Engineer: What is the target?

Analyst: A NIL domain-containing protein from Lactobacillales, possibly just one domain of it. The site is mainly a set of strands and neighbouring loops.

Engineer: Here is the target sequence: ALVHNLKDNEVFARLSYVGYTTDEPLIAGLFRDFNVTANILYGNIEILQETPVGSLLVILSGESAQLKAALGTLRDHHVTVELIKGGQSL

The starting antibody Fv is: VH: QVQLVQSGAEVKKPGASVKVSCKASGYTYTYQATHWVRQAPGQGLEWMGWILLKSGKTNYAQKFQGRVTMTRDTSISTAYMELSRLRSDDTAVYYCARNNSVFEYLVDRLIHYWGQGTLVTVSS VL: DIQMTQSPSSLSASVGDRVTITCRASQSVDYFLNWYQQKPGKAPKLLIYAIETLQSGVPSRFSGSGSGTDFTLTISSLQPEDFATYYCQQGYSSPTTFGQGTKVEIK

Co-folded model of the target and the binder:
Amino acid sequence: ALVHNLKDNEVFARLSYVGYTTDEPLIAGLFRDFNVTANILYGNIEILQETPVGSLLVILSGESAQLKAALGTLRDHHVTVELIKGGQSL
Amino acid sequence: QVQLVQSGAEVKKPGASVKVSCKASGYTYTYQATHWVRQAPGQGLEWMGWILLKSGKTNYAQKFQGRVTMTRDTSISTAYMELSRLRSDDTAVYYCARNNSVFEYLVDRLIHYWGQGTLVTVSS
Amino acid sequence: DIQMTQSPSSLSASVGDRVTITCRASQSVDYFLNWYQQKPGKAPKLLIYAIETLQSGVPSRFSGSGSGTDFTLTISSLQPEDFATYYCQQGYSSPTTFGQGTKVEIK
Repeated sequence: ALVHNLKDNEVFARLSYVGYTTDEPLIAGLFRDFNVTANILYGNIEILQETPVGSLLVILSGESAQLKAALGTLRDHHVTVELIKGGQSL
Repeated sequence: QVQLVQSGAEVKKPGASVKVSCKASGYTYTYQATHWVRQAPGQGLEWMGWILLKSGKTNYAQKFQGRVTMTRDTSISTAYMELSRLRSDDTAVYYCARNNSVFEYLVDRLIHYWGQGTLVTVSS
Repeated sequence: DIQMTQSPSSLSASVGDRVTITCRASQSVDYFLNWYQQKPGKAPKLLIYAIETLQSGVPSRFSGSGSGTDFTLTISSLQPEDFATYYCQQGYSSPTTFGQGTKVEIK
């Protein structure tokens, strides 16, 4: 039970980025650098005006300060982060 | 944005086979899957299986194991579903449907796009 | 296999009505519950995924709710273009399965 039972250390988010989807380097970096885990619920790739755009629906789990740092790193790598539920202190 | 265009309607006799094609626009990722789902007249949706377009790996519903074969031709972005030993209760609209997942374990999560459907009529 | 049971099998409603369709799974499907709309002679179209997330282009009068085994699709003010058959689908485990459908007809 995930989104309707979201824990205090969890956020439900959509991650969007340009280009083909890469499965591992960005997600693995979250765990390695921030001890933040990502549970990927859905993934999609769309073509918008001949440009591939990847979208992931995820639950991110971690300590609040590390979650904030991880989201910042995602944004620095040009990932659009939409917080859907949780993460009021982020 | 992804279009799935299927081959035209077919009329078959019991005992024959049918092969339905599904051509996709757009590009193919390792874990893009084509599902096949059928709908008998006045009935609901029945999942038949999927094929991964790059690898050719398949997963068939148990009901169709031994009668269904799913293949693909990556050079023309086309998936195929062949159903053998047809009987009258195989009369249905056959849909191809696309899951555009980035991981194999996500291919069953949902269907993003559907083809227009192919009516297969099996009559004696 | 996880069985998905929709209720009602059909209903008649007028434009402007609030319509509620339920979907029950034979076991928990977590958040992996989706809704599709199918108009006569047309392919199904994704409407809602992950219980409550609207697919792009879907009007806000559609909403989803529920958890675990019990799920609801709601149309807050029925429009003429909403007369269709609606299917739930679980993406939790293979094989993916669909509900039997709920036909919404104009009164």

Where does it sit?

Analyst: No lab measurement is involved; every structure and outcome here is computed. Numbering runs sequentially along each chain, and residues without VH or VL are the target's. CDR-H3 lies along the stretch from I40 to I45, CDR-H1 reaches Y20 and I47, and both chains gather around Y42.

Engineer: Is the VL T53M variant a poorer binder than the starting design?

Analyst: No, it is predicted to be better, and it becomes the incumbent. In CDR-L2, threonine only grazes R14, whereas methionine rests against F12 and I84. Its longer, flexible side chain probably reaches a hydrophobic patch that threonine cannot.

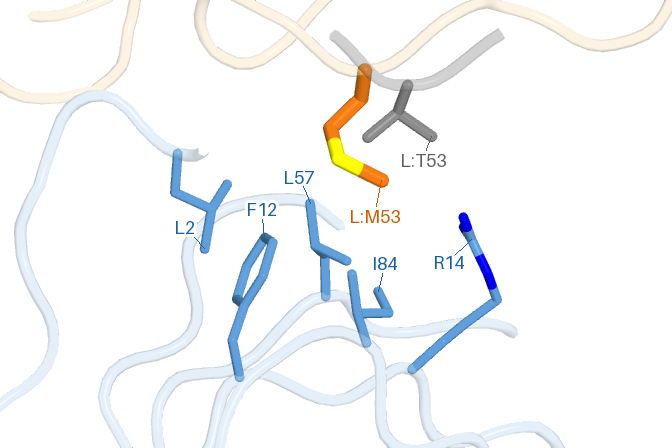
VL T53M near F12, R14 and I84, with the old side chain gray, the new one orange and target residues blue. Each close-up shows one of several predicted models, with close polar atoms joined by dashes; the text follows the consensus of the predictions, so the two can differ.

Engineer: Does VH R109I + VL Y31I improve recognition?

Analyst: No, predicted recognition worsens. In CDR-H3, VH I109 keeps arginine's contact with Y42 but cannot supply its hydrogen bond to the L41 backbone. In CDR-L1, VL I31 keeps L41, gives up I59 and adds V3, F12 and Y42. The lost bond is a plausible cause, though neither replacement is tested alone.

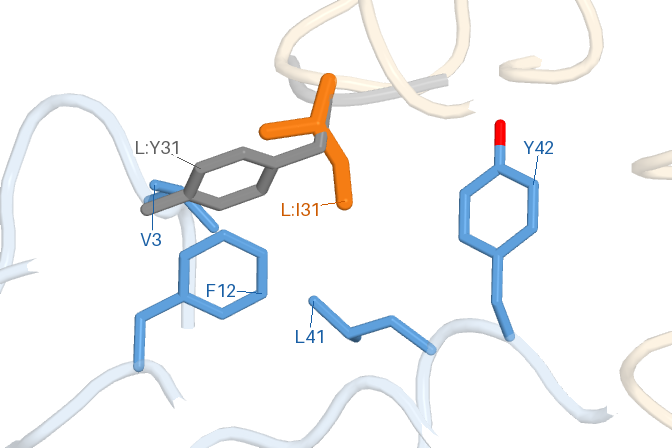
VL Y31I beside V3, F12, L41 and Y42, with the old binder laid onto the new pose.

Engineer: Is VH H112D + VL M53V predicted to strengthen binding?

Analyst: No, it is probably neutral, so the incumbent stays. VH H112, in CDR-H3, bonds to the G43 backbone and touches N44; aspartate loses both and sits near the like-charged E46. VL V53 keeps F12 but loses I84. VH F103 leaves I40, while VH V102 gains a backbone hydrogen bond with G43 and contact with N44, perhaps offsetting the losses.

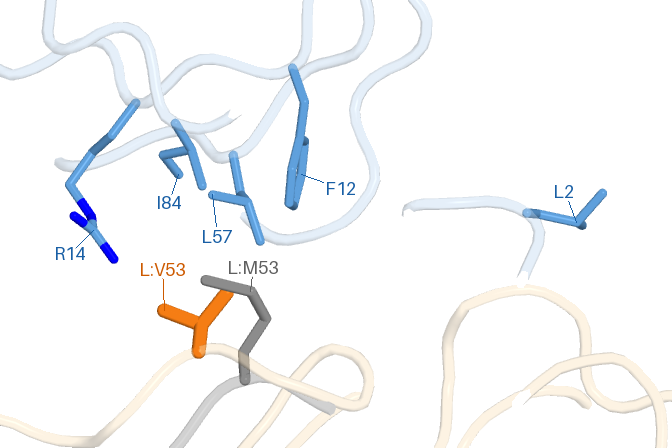
VL M53V near F12, L57 and I84.

Engineer: Against the incumbent, does VH H112L + VL E52F have improved binding?

Analyst: Yes, predicted binding improves, and both replacements are carried forward. In CDR-L2, VL E52 touches L2 and bonds to its backbone; phenylalanine instead lies against V3 and F12, a fitting nonpolar surface. VH L112 gives up G43 and N44 and just brushes E46. Again VH F103 leaves I40 and VH V102 engages G43 and N44, now with L56 too. Either replacement could account for the gain.

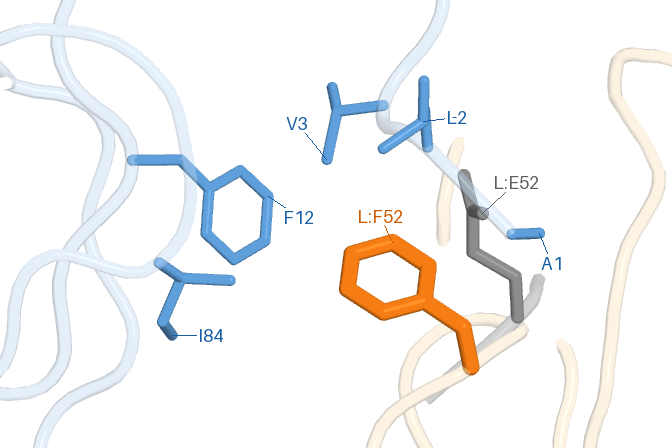
VL E52F near L2, V3 and F12.

Engineer: Rank VH K54N against the incumbent: which is predicted to bind more strongly?

Analyst: Neither; they look equivalent in the predictions, and lysine stays. Neither side chain makes lasting target contact from this CDR-H2 position, which probably explains the indifference.

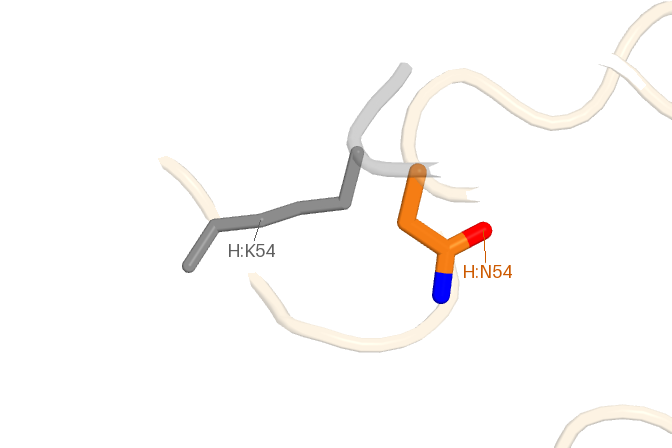
VH K54N, with no target residue close enough to be drawn.

Engineer: Does VH N100A + VH V102F hold the target more tightly?

Analyst: Seemingly not; its predicted grip loosens. In CDR-H3, VH A100 retains the backbone hydrogen bond with I45. VH F102 keeps I45 and reaches D23, but loses valine's packing on G43, N44 and L56 and its backbone bond with G43. VH F103 also leaves T22. The ring may be too bulky to let the loop lie close to the strand.

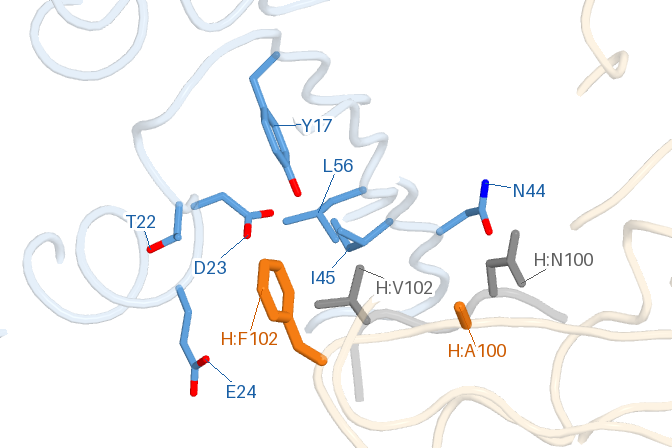
VH N100A + VH V102F near D23, N44, I45 and L56.

Engineer: Is VH S101N + VL F52G a poorer binder than the incumbent?

Analyst: Yes, it is predicted to be poorer. Glycine gives up the ring's contacts with V3 and F12 and makes CDR-L2 more flexible. In CDR-H3, VH S101 skims G43 and N44, and asparagine skims only G43. Lost packing, a looser loop or the larger asparagine could each contribute.

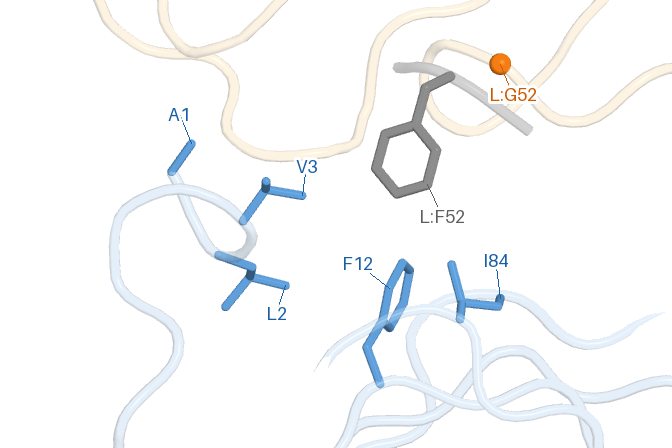
VL F52G near V3 and F12.

Engineer: Does VL N34R + VL Y49G improve recognition?

Analyst: No, predicted recognition is far worse. In the incumbent, VL N34 of CDR-L1 hydrogen-bonds to Y42, while the framework residue VL Y49 packs against Y42 and bonds to R14. The variant has no reliable pose, so its contacts are unknown. Removing one neighbour of Y42 and enlarging another plausibly spoils its pocket.

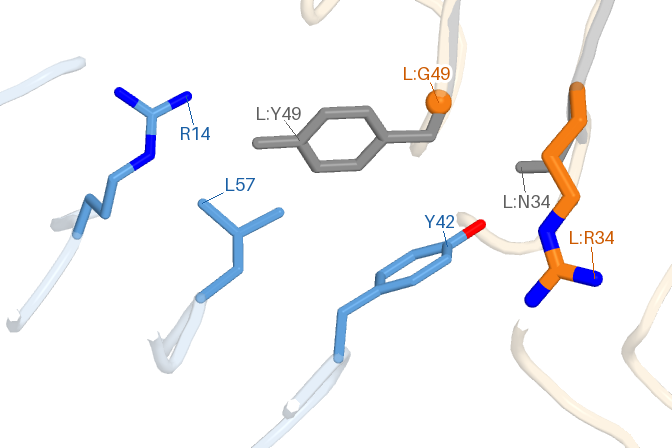
VL N34R + VL Y49G near R14, Y42 and L57, with the variant laid onto the earlier design's pose.

Engineer: Is VH Y27R + VL Y49L expected to strengthen binding?

Analyst: No, it probably weakens it greatly. In CDR-H1, VH Y27 rests on Y20 and I47, but arginine finds no stable partner. VL L49 touches L57 in place of Y42 and has no hydroxyl to offer R14. VH Y29 also loses I45, VH V102 its G43 bond, and VH F103 its T22 contact, suggesting a widely disturbed fit.

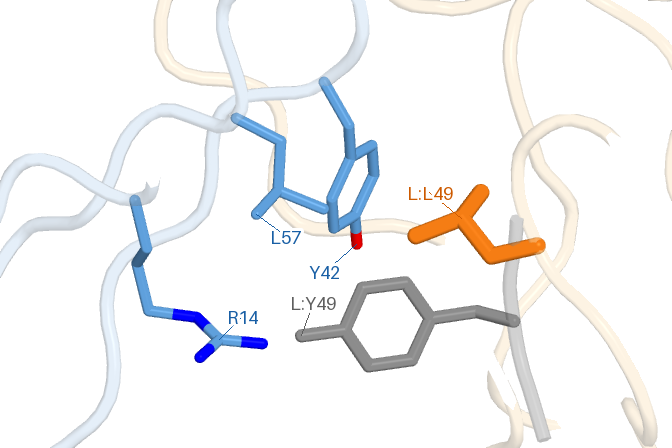
VL Y49L near R14, Y42 and L57.

Engineer: Does VH Y105H + VL F52Y have improved binding?

Analyst: No, predicted binding declines sharply. In CDR-H3, VH Y105 barely reaches I40, and histidine makes no steady contact. VL Y52 moves from V3 and F12 to H4 and K85, perhaps because its hydroxyl prefers polar surroundings. VH F103 gains I40, but VH V102 loses L56, and the hydrogen bonds from VH N100 to I45 and VH R109 to L41 disappear. That weaker hold on the strand may matter most.

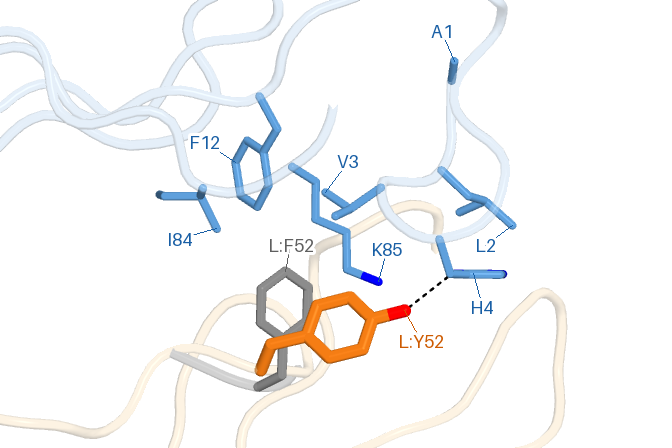
VL F52Y near V3, H4, F12 and K85.

Engineer: Which is predicted to bind more strongly, VH N100Q + VL F32R or the incumbent?

Analyst: The incumbent appears stronger in the predictions. VH Q100 loses the backbone bond with I45, and VH V102 lets go of G43 and N44. In CDR-L1, VL R32 keeps L41 and bonds to the I40 backbone but loses Y42. VH F103 and VH L106 gain I40, and VH F103 also gains L56, evidently too little to compensate.

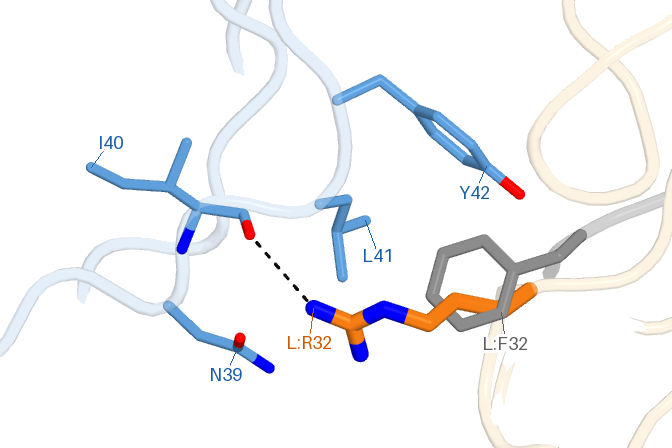
VL F32R near I40, L41 and Y42.

Engineer: Does VL Y31L + VL F52A hold on more tightly?

Analyst: Seemingly not; its predicted grip stays similar, and it is not kept. VL L31 retains V3 and L41 but drops F12 and I59, and VL A52 loses V3 and F12. VH F103 leaves T22, while VH Y105 gains a hydrogen bond to the I40 backbone, which may compensate. So neither VL ring looks indispensable, and ring loss alone may not explain the glycine variant.

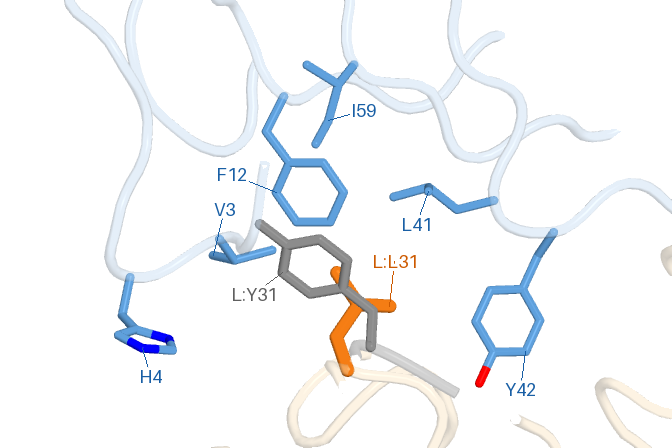
VL Y31L near V3, F12, L41 and I59.

Engineer: Is VH F103V + VH Y105T a poorer binder?

Analyst: Yes, it is predicted to be far poorer. VH F103 touches T22 and VH Y105 grazes I40, while neither smaller residue keeps a steady contact. Such modest losses do not explain so large a drop; the rings might help shape CDR-H3.

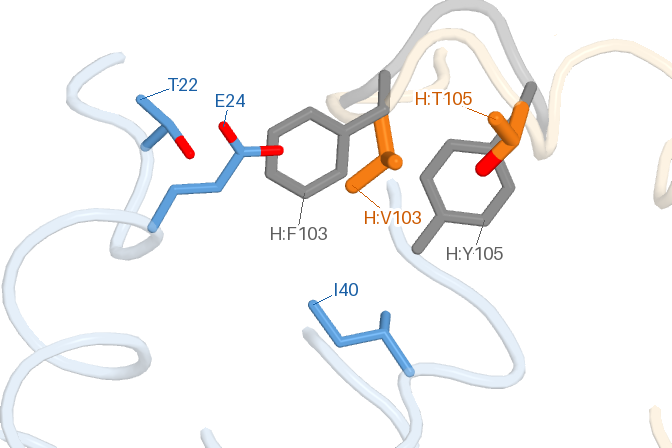
VH F103V + VH Y105T near T22, E24 and I40.

Engineer: Does VH S101R + VH L110H improve recognition?

Analyst: No, predicted recognition worsens greatly. VH R101 only brushes G43 and I45, and VH H110, also in CDR-H3, still touches Y42, though it is more polar than leucine. VH L106 gains I40, but VH V102 loses its G43 bond and VH F103 leaves T22. Arginine may crowd the loop, or histidine may suit Y42 poorly.

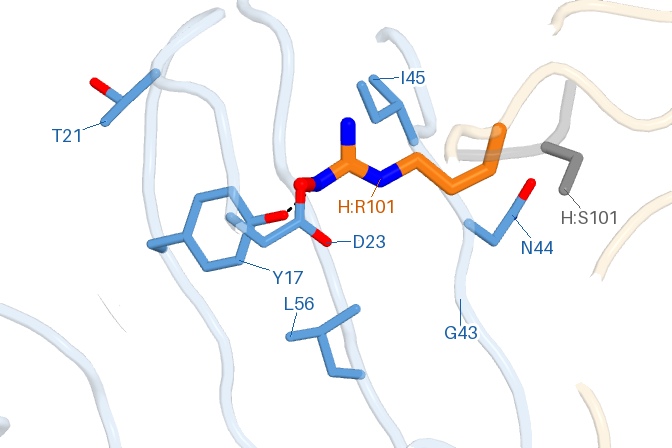
VH S101R near G43, N44 and I45.

Engineer: Is VH V102I + VL Y49K predicted to strengthen binding?

Analyst: No, it probably weakens it severely, and no trustworthy pose emerges. Isoleucine adds bulk where valine fits against G43, N44, I45 and L56. Lysine removes the tyrosine that contacts Y42 and R14, and could repel R14. Their shares cannot be separated.

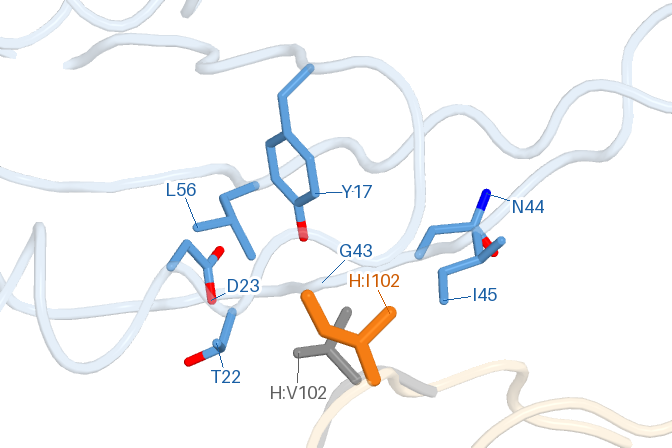
VH V102I near G43, N44, I45 and L56.

Engineer: Does VL F32I + VL L33I have improved binding?

Analyst: Yes, predicted binding improves, making this the incumbent. VL I32 packs on L41 and Y42 as phenylalanine does, and VL position 33 still only grazes Y42. The gains are hydrogen bonds elsewhere: the VH N100 backbone to N44, VH R109 to the I40 backbone, and VL D30 to N39. A subtly reshaped CDR-L1 may let both chains settle closer.

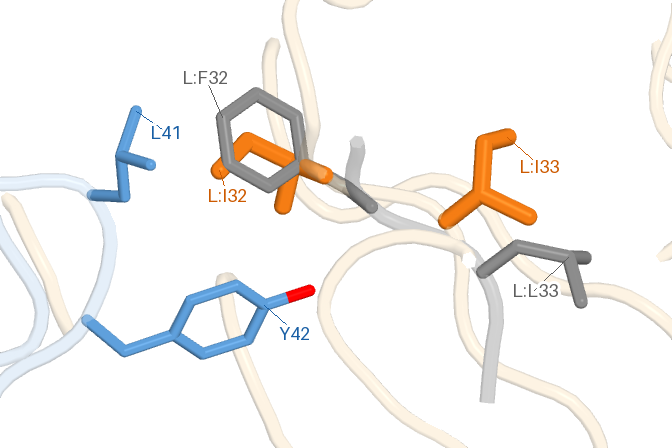
VL F32I + VL L33I beside L41 and Y42.

Engineer: How does VH F103L rank against the incumbent?

Analyst: They look equivalent in predicted strength, so phenylalanine stays. The ring now rests on E24, whereas leucine touches T22, and VH V102 loses L56. An aromatic ring seems unnecessary here.

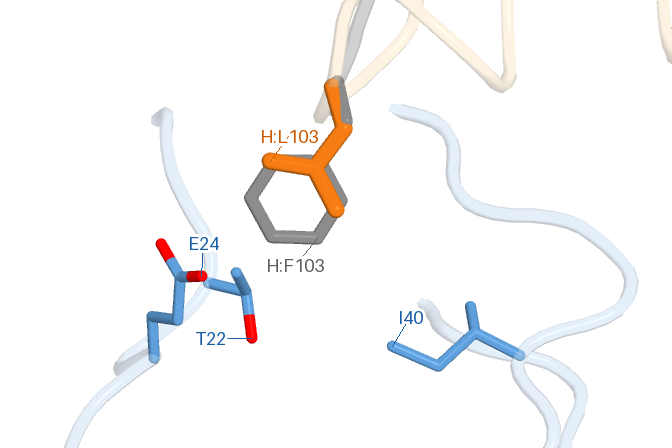
VH F103L near T22, E24 and I40.

Engineer: Does VL A50I + VL F52I hold on more tightly?

Analyst: Seemingly not; its predicted grip loosens. In CDR-L2, VL A50 touches Y42 and bonds to it through the backbone; isoleucine loses both and meets L41. VL I52 keeps V3 and F12 but loses K85. VH N100 gains bonds to Y42 and packing on N44, but it and VH N99 lose their bonds to N44, and VH V102 leaves L56. Bulk at VL position 50 probably displaces Y42.

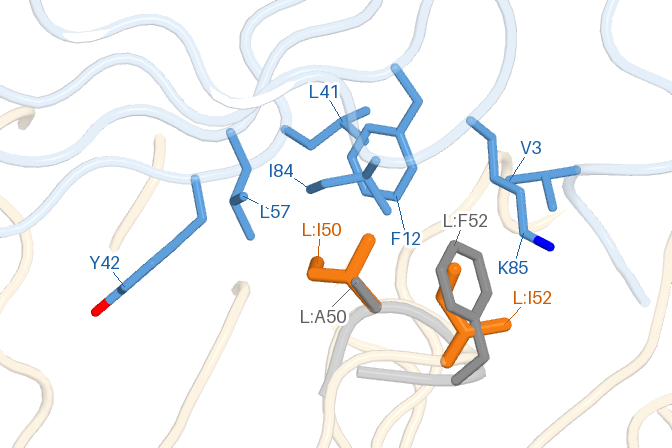
VL A50I + VL F52I near V3, F12, L41, Y42 and K85.

Engineer: Which design is best overall?

Analyst: The one carrying VH H112L + VL F32I + VL L33I + VL E52F + VL T53M. It is predicted to bind far better than the start, with a confidently modelled interface: VH: QVQLVQSGAEVKKPGASVKVSCKASGYTYTYQATHWVRQAPGQGLEWMGWILLKSGKTNYAQKFQGRVTMTRDTSISTAYMELSRLRSDDTAVYYCARNNSVFEYLVDRLILYWGQGTLVTVSS VL: DIQMTQSPSSLSASVGDRVTITCRASQSVDYIINWYQQKPGKAPKLLIYAIFMLQSGVPSRFSGSGSGTDFTLTISSLQPEDFATYYCQQGYSSPTTFGQGTKVEIK

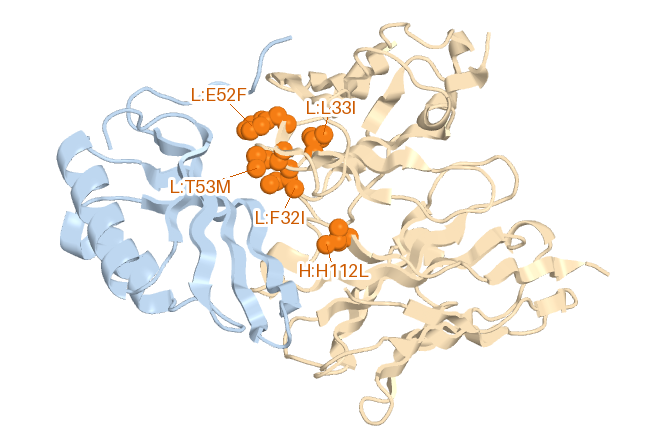
The whole final complex, with the target pale blue, the binder pale orange and side chains that differ from the start as orange spheres.

Engineer: What does this target want from a binder?

Analyst: The predictions favor enclosing Y42 with small VL A50, hydrogen-bonding VL N34, hydrophobic VL I32 and VH L110, and aromatic VL Y49, which also bonds to R14. They favor hydrogen bonds along the adjoining strand: VH R109 to the I40 and L41 backbone, compact VH V102 to G43, VH N99 and VH N100 to N44 or I45, and VL D30 to N39. Nonpolar side chains at VL positions 52 and 53 suit the patch around V3, F12 and I84, with methionine at 53 the only gain isolated by a single replacement.

They disfavor replacing VL Y49 or VH Y105, adding bulk at VL position 50 or VH positions 100 to 102, and putting arginine at VL position 32 or 34. Those warnings all come from paired replacements, so blame for any one position remains an inference.